Client: The target is an Nlp family transcriptional regulator from Rhodospirillales, possibly a single domain of it: MALANQHPEDVKAAVRKTGITLTALGIRAGIPGATVRKCLYTPCPKGNRVVADYLGLDLFALWPEWYDRDGNRLSSRSRKTSAARSAGHRQKAAAA

The starting binder is a nanobody: EVQLVESGGGLVQAGGSLRLSCVASGIDLEDNMMAWYRQPPGNERDWVATIARELINYADSVKGRFTVSRDNAKNTLYLQMNSLEPEDTATYYCWDVGNRIWGQGTLVTVSS

This is the structural model for those sequences.
Amino acid sequence: MALANQHPEDVKAAVRKTGITLTALGIRAGIPGATVRKCLYTPCPKGNRVVADYLGLDLFALWPEWYDRDGNRLSSRSRKTSAARSAGHRQKAAAA
Amino acid sequence: EVQLVESGGGLVQAGGSLRLSCVASGIDLEDNMMAWYRQPPGNERDWVATIARELINYADSVKGRFTVSRDNAKNTLYLQMNSLEPEDTATYYCWDVGNRIWGQGTLVTVSS
């Protein structure tokens, strides 16, 4: 795959291996733990930057589908498959 | 003692290939999230690639030329570098994200 984000479970594991939870990371950064968890599945620049900075990685090192090399959010969507056949919206929600 | 040791750097002509190794001791790499970074002379560290359990992603500048792999039996992370260009000249570092440990680096010099 040319552009693929790191799997949310692998990002969670990386944070836990440092000795803290996503909730604890949120507390440190002054954002809700739910925001930190959600940002692993959908672009949320504030949460994404908190996680990336904590792990010592660039945003696009973790989420090249969402960010360019300079850390700017990619415009709506790249050339991802719009696999939204008639029911595509529900499929996207289920993936979150 | 926990450490990562990079090796395999050296001088190579443009168009050539090198294979870098990052050997871990004191920890098991397993499926840890790891990254390769490089620091060109006089510049900041620059991201090269990230590997986790299932996925490897690469910086656009190296995509198609560099390949990351991991051999857990040897506790080693590899970076195969092909079609090297002078712009690839840098000290290359491996980073174990979860354990928050850098290797000491191995120098790659690509001559034109």

How does it sit?

Consultant: All structures here are generated by a model, and effects on binding are predicted from them, not measured. Numbering runs sequentially along each chain, not by an antibody scheme.

The binder's CDR1 lies against a target helix, with Met33 touching Asp10, Val11 and Ala14, along with Gln6 and Leu62. CDR2 follows the target's N-terminal loop at Ala4 and Gln6, while CDR3 covers target Thr18, Tyr54, Leu55 and Leu57. In the binder's framework, Tyr37 hydrogen-bonds to target Asp58, Trp47 rests on Phe60 and Ala61, and Asp46 forms a salt bridge with Arg69.

Client: Each step mutates the incumbent, meaning the best design so far. Take N57W: the binder's Asn57, in CDR2, hydrogen-bonds to target Gln6 and the backbone of Ala4. What happens?

Consultant: Predicted affinity falls sharply. The model cannot place the variant with confidence, so there are no new contacts to read. A large indole probably crowds a spot where the small amide supplies hydrogen bonds.

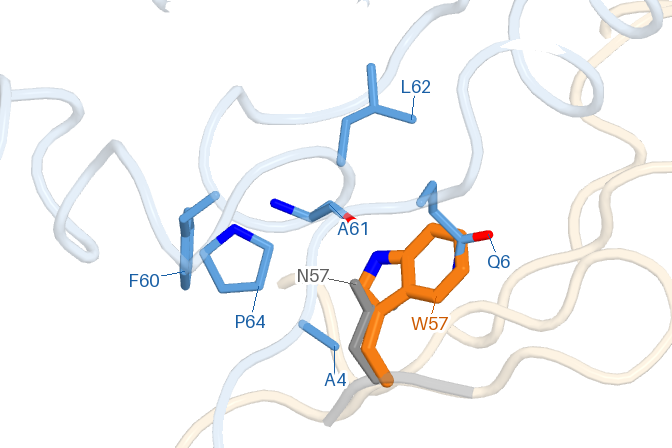
N57W laid onto the earlier pose, with the old side chain gray, the new one orange, and target residues, including Ala4 and Gln6, blue. Each close-up shows one of several predicted models, with close polar atoms joined by dashes; the text goes by what most predictions agree on, which may be fewer bonds.

Client: What about R53N? Arg53, also in CDR2, only grazes target Asp10.

Consultant: It is inferior by the score. Asn53 grazes Asp10 too. The binder gains hydrogen bonds from Asn32 to target Lys17 and from Gly98 to Thr18, but its Thr50 stops packing on Gln6. Removing a positive charge near the acidic Asp10 may be the cost.

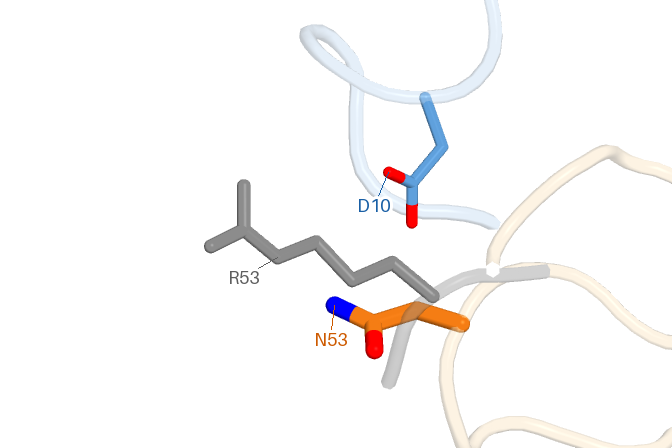
R53N beside target Asp10.

Client: In CDR3, Val97 packs against target Leu55 and Leu57. How does V97Q fare?

Consultant: That variant is far less likely to bind, by the model, and has no reliable pose. I infer that a longer, polar side chain is a poor match for the hydrophobic surface of those leucines.

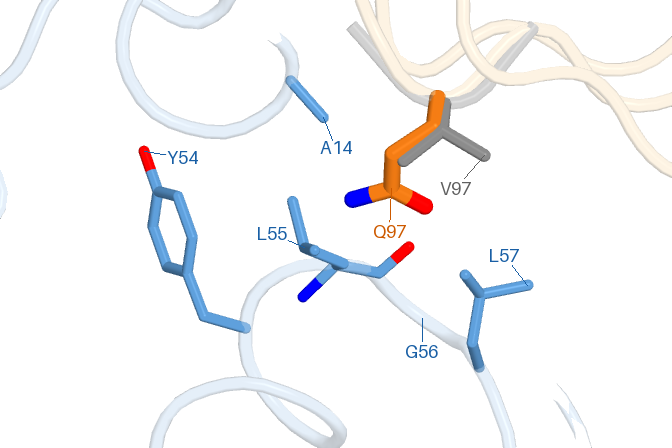
V97Q laid onto the earlier pose, near target Leu55 and Leu57.

Client: The binder has its own Leu55, in CDR2, resting on target Ala4 and Gln6. And L55M?

Consultant: It is predicted to improve binding and becomes the incumbent. Met55 keeps that packing, and its backbone hydrogen-bonds to Gln6. Next door, the binder's Glu54 now lies against target His7 and bonds to Asp10 through its backbone, while Gly98 forms a backbone hydrogen bond with Thr18. Shedding leucine's bulky, forked tip may let CDR2 settle closer.

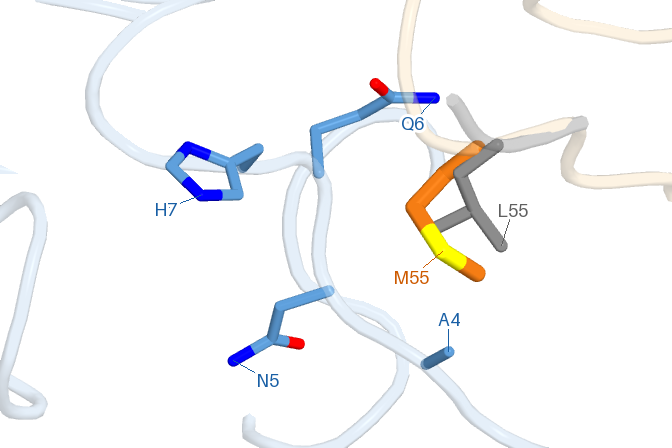
L55M with the old binder laid onto the new pose, alongside target Ala4, Gln6 and His7.

Client: So Gly98, in CDR3, meets target Thr18 backbone to backbone. What does G98K do?

Consultant: Predicted affinity rises, so Lys98 is carried forward with Met55. Its side chain packs on target Lys17 in place of the Thr18 bond. The binder's Asp31 gains a salt bridge to Lys17, and its Tyr37 and Glu54 add packing on Asp58 and Asp10, although Asn32 and Arg100 lose packing on Lys17 and Thr18. Two lysines can lie together along their hydrocarbon stems, and Asp31 plausibly offsets the like charges.

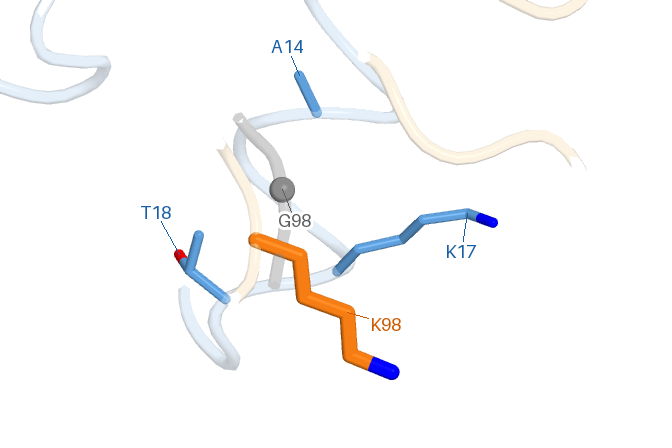
G98K near target Ala14, Lys17 and Thr18.

Client: Tyr58 in the binder's CDR2 hardly reaches target Leu3. How about Y58L?

Consultant: The model makes it less likely to bind. Leu58 has no consistent contact with the target. So faint a contact explains little, and the tyrosine may instead support the binder's own structure.

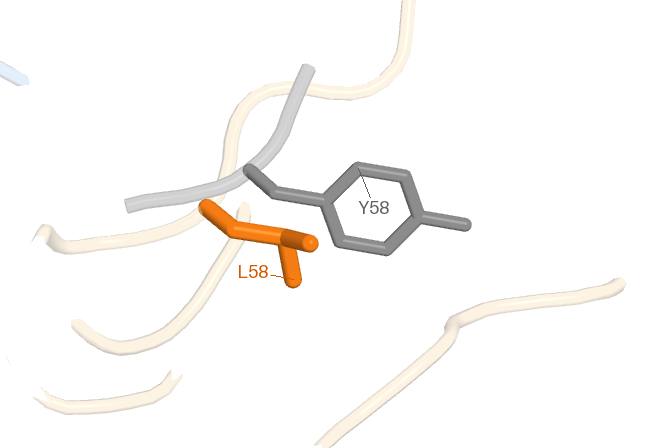
Y58L, with no target residue close enough to be drawn.

Client: And Y58N, replacing that same tyrosine at the edge of target Leu3?

Consultant: Predicted affinity falls a long way. Asn58 still brushes Leu3, but the binder's Glu54 comes away from target His7. Neither a hydrophobic nor a polar substitute matches the tyrosine, which suggests its ring helps shape CDR2. The contacts alone don't account for the size of the loss.

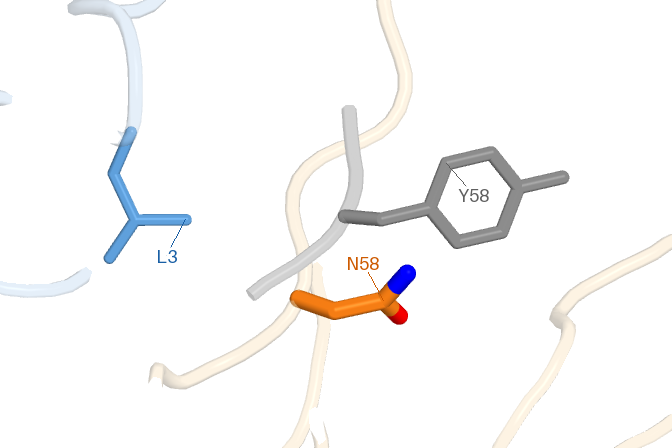
Y58N beside target Leu3.

Client: The incumbent's Lys98 leans on target Lys17. What does K98R give?

Consultant: A design inferior by the score. Arg98 also packs on Lys17, yet over in CDR2, Glu54 loses its contacts with target His7 and Asp10. The charge is unchanged, so perhaps the broader guanidinium group shifts how the binder sits.

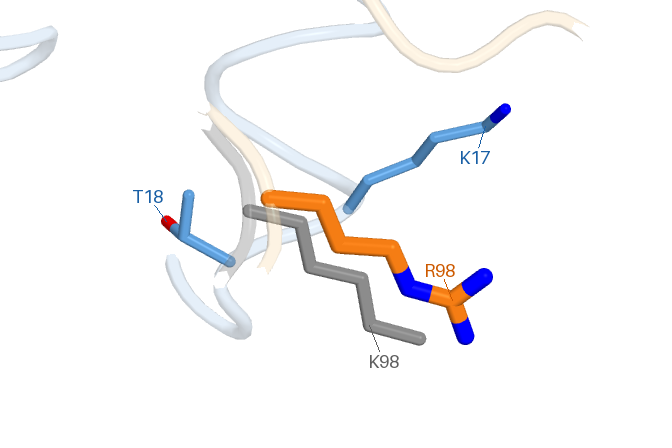
K98R near target Lys17 and Thr18.

Client: Back to the binder's Val97, against target Leu55 and Leu57. What about V97L?

Consultant: It is predicted to impair binding severely, and no trustworthy pose emerges. Leucine is hydrophobic like valine, so polarity cannot be the whole story at this position. The space may be too tight for an extra carbon, or CDR3 may depend on valine's branching next to the backbone.

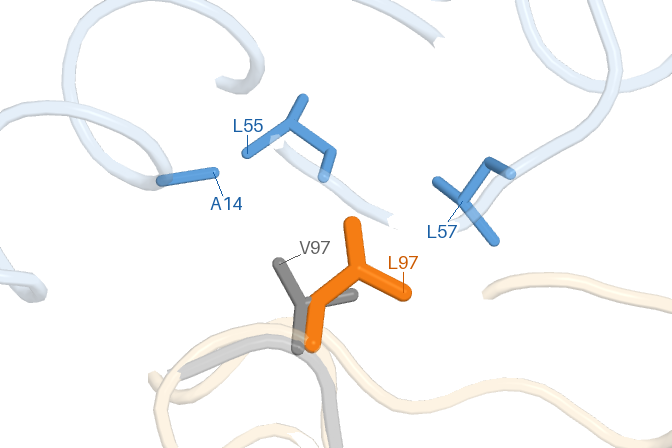
V97L laid onto the earlier pose, near target Ala14, Leu55 and Leu57.

Client: And V97N, with that valine still lying on the target's two leucines?

Consultant: Again predicted affinity falls steeply, with the placement left uncertain. Asparagine is near valine in size, but is polar and branches farther out. Taken with glutamine and leucine, this points to a need for a compact, hydrophobic side chain of valine's shape.

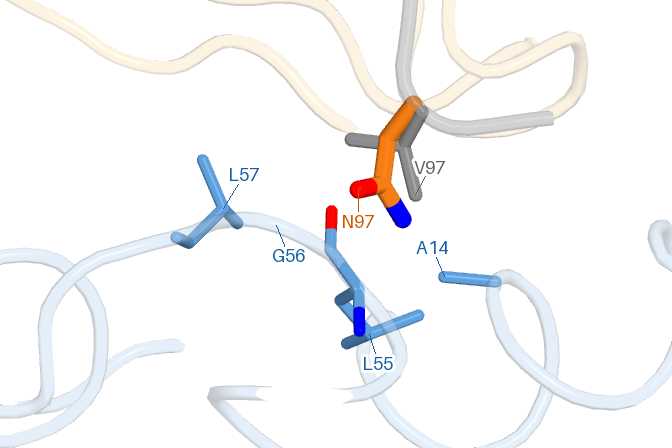
V97N laid onto the earlier pose, near target Leu55, Gly56 and Leu57.

Client: In the incumbent's CDR1, Met33 spans target Gln6, Asp10, Val11 and Ala14. How does M33L come out?

Consultant: It is less likely to bind, by the model. Leu33 keeps only Ala14, and the binder's Glu54 no longer packs on target His7 or Asp10. Methionine's longer, flexible chain apparently reaches along the helix in a way leucine cannot.

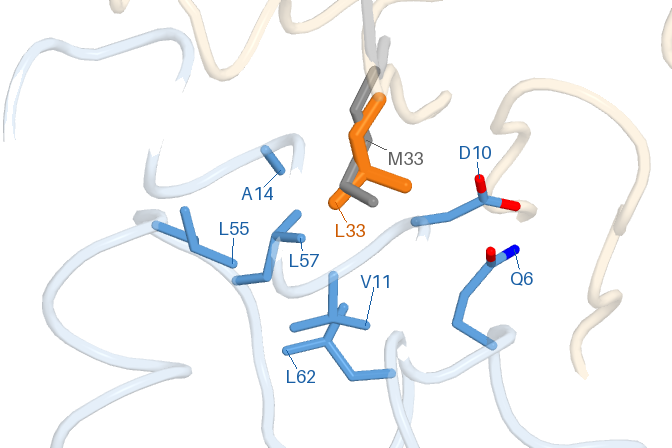
M33L among target residues including Gln6, Asp10, Val11 and Ala14.

Client: Ala35, also in CDR1, makes only glancing contact with target Leu57. What does A35G do?

Consultant: It is far inferior by the score, and the model settles on no dependable arrangement. The lost contact seems too slight to explain that. Glycine may loosen the binder's strand or leave a cavity beneath the neighbouring side chains.

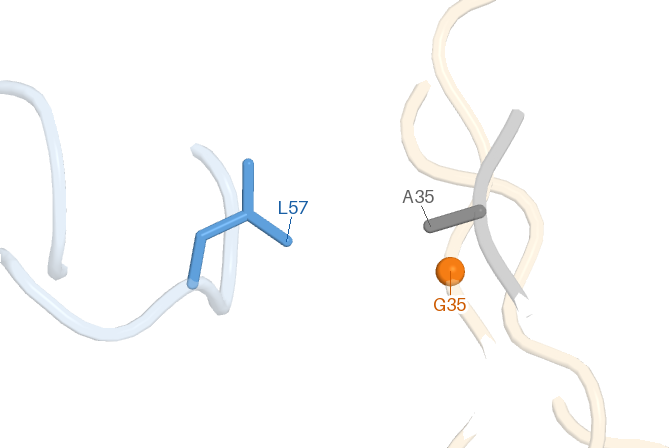
A35G beside target Leu57.

Client: Arg100 in CDR3 lies against target Tyr54 and hydrogen-bonds to both its side chain and its backbone. What about R100Y?

Consultant: The mutation is predicted to impair binding heavily, leaving no pose to rely on. Arginine can lie along a ring while donating hydrogen bonds in several directions. Tyrosine has a ring and a hydroxyl, but probably cannot reproduce that geometry.

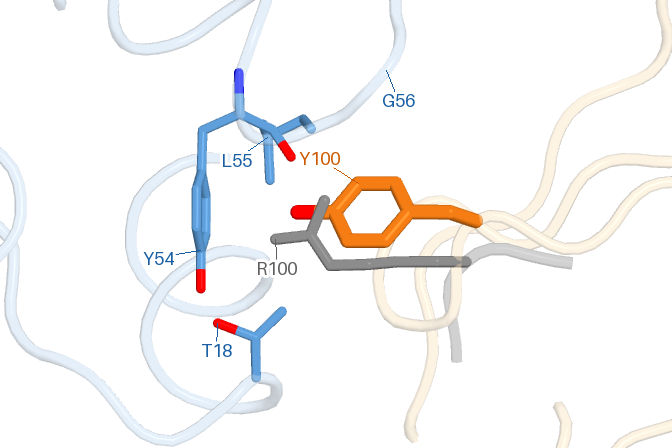
R100Y laid onto the earlier pose, near target Thr18, Tyr54 and Leu55.

Client: Consider A35F, at the alanine that just brushes target Leu57.

Consultant: Predicted affinity falls markedly. Phe35 does pack on target Leu57 and Ala61. However, the binder's Tyr37 loses its packing on Asp58 and its bond to that residue's backbone, and the salt bridge from Asp46 to target Arg69 breaks. The ring seems to wedge the framework away. With glycine also losing, alanine looks well sized here.

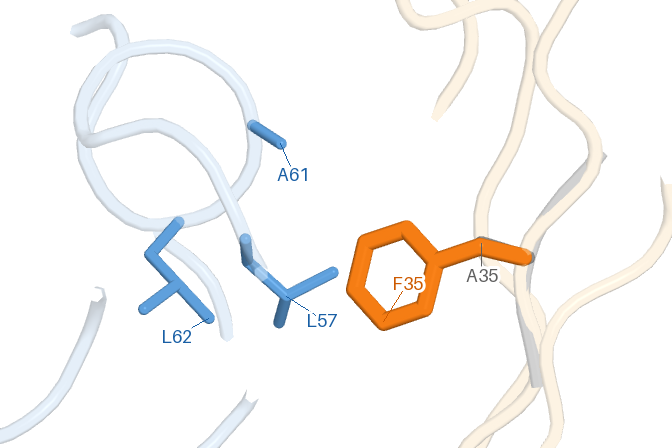
A35F near target Leu57, Ala61 and Leu62.

Client: What of R100F, replacing the arginine that packs and hydrogen-bonds at target Tyr54?

Consultant: By the model it is much less likely to bind, and its position on the target is unresolved. Phenylalanine's side chain has no hydrogen-bond donor. Since both aromatics lose, ring packing seems no substitute for arginine's reach, charge and bonding.

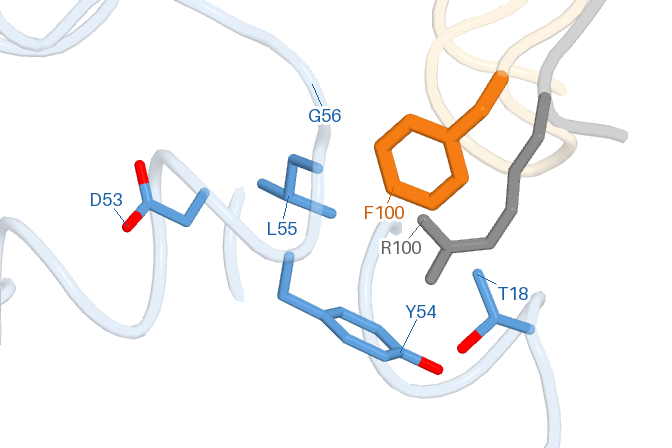
R100F laid onto the earlier pose, near target Asp53, Tyr54 and Leu55.

Client: The binder's Arg53 is still only skimming target Asp10. How does R53K compare?

Consultant: Predicted affinity is about level, and the incumbent stays. Lys53 hydrogen-bonds to Asp10 through its backbone, with no clear benefit. That lysine holds up where asparagine does not fits a preference for a long, positive side chain, even without a salt bridge.

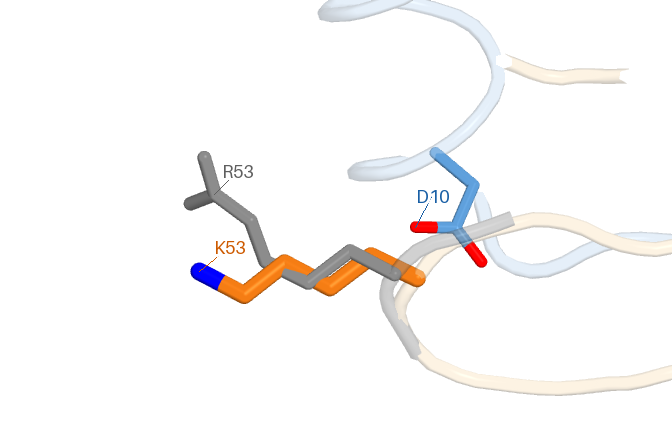
R53K beside target Asp10.

Client: In the incumbent, Met55 packs on target Gln6 and His7, and its backbone bonds to Asp10. What happens with M55N?

Consultant: The two are essentially tied by the score, so methionine remains. Asn55 preserves those contacts and adds a hydrogen bond to the backbone of target Asn5. Hydrophobicity therefore seems unnecessary here. Slim methionine and a small, flat amide may both fit this loop more easily than leucine.

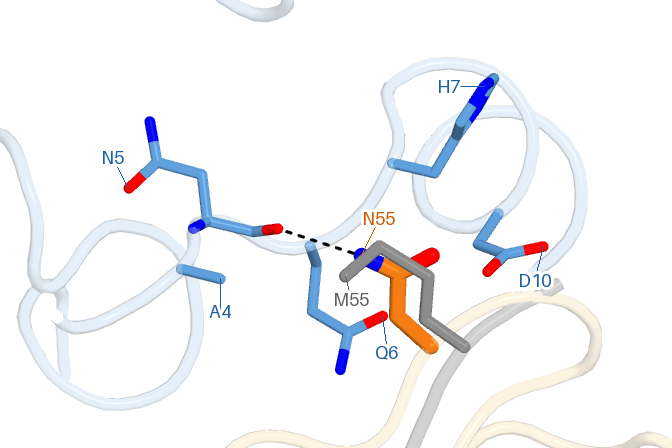
M55N alongside target Asn5, Gln6, His7 and Asp10.

Client: And N57S? The binder's Asn57 now hydrogen-bonds only to the backbone of target Ala4.

Consultant: This is predicted to improve binding, making it the new incumbent. Ser57 keeps the Ala4 bond and recovers the one to Gln6 that asparagine has in the starting design. A short hydroxyl probably fits both partners more comfortably, which agrees with tryptophan's poor showing.

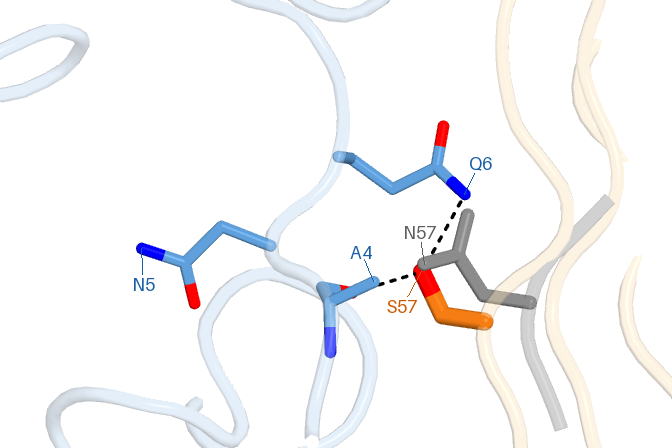
N57S near target Ala4, Asn5 and Gln6.

Client: Which design is best overall?

Consultant: The one carrying L55M, G98K and N57S. It is far superior to the start by the score, and its interface is predicted with confidence: EVQLVESGGGLVQAGGSLRLSCVASGIDLEDNMMAWYRQPPGNERDWVATIAREMISYADSVKGRFTVSRDNAKNTLYLQMNSLEPEDTATYYCWDVKNRIWGQGTLVTVSS

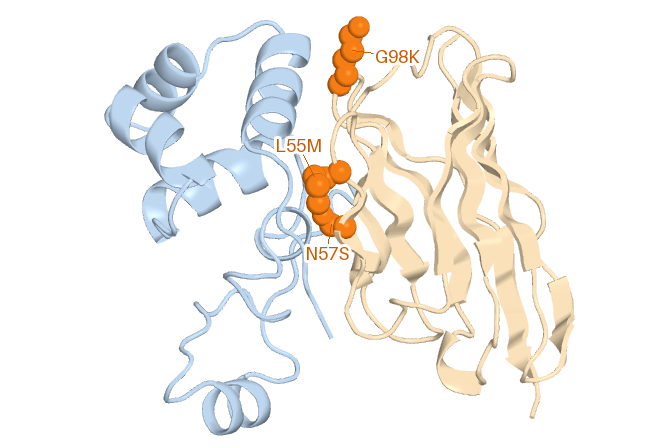
The whole final complex, with the target pale blue, the binder pale orange, and side chains that differ from the start as orange spheres.

Client: So what does this target want from a binder?

Consultant: The predictions favor a close fit over added bulk. In CDR3, that means compact Val97 on target Leu55 and Leu57, Arg100 bonding to target Tyr54, and Lys98 against target Lys17, which also pairs with the binder's Asp31. In CDR1, they favor flexible Met33 along the target's Asp10 to Ala14 stretch, and small Ala35 near Leu57.

Facing the target's N-terminal loop, CDR2 does best with methionine or asparagine at 55 and a small hydrogen-bonding serine at 57. It also prefers a positive residue at 53 and tyrosine at 58, though both make little contact. The binder's Tyr37, Asp46, Trp47 and Trp95 hold the target's Leu55 to Arg69 region in the model, but no mutation tests them directly.

The predictions argue against large rings at binder positions 35, 57 and 100, glycine at 35, and longer or polar side chains at 97. Even the mild-looking V97L, M33L and K98R lower predicted affinity, so similar chemistry is no guarantee of a similar fit.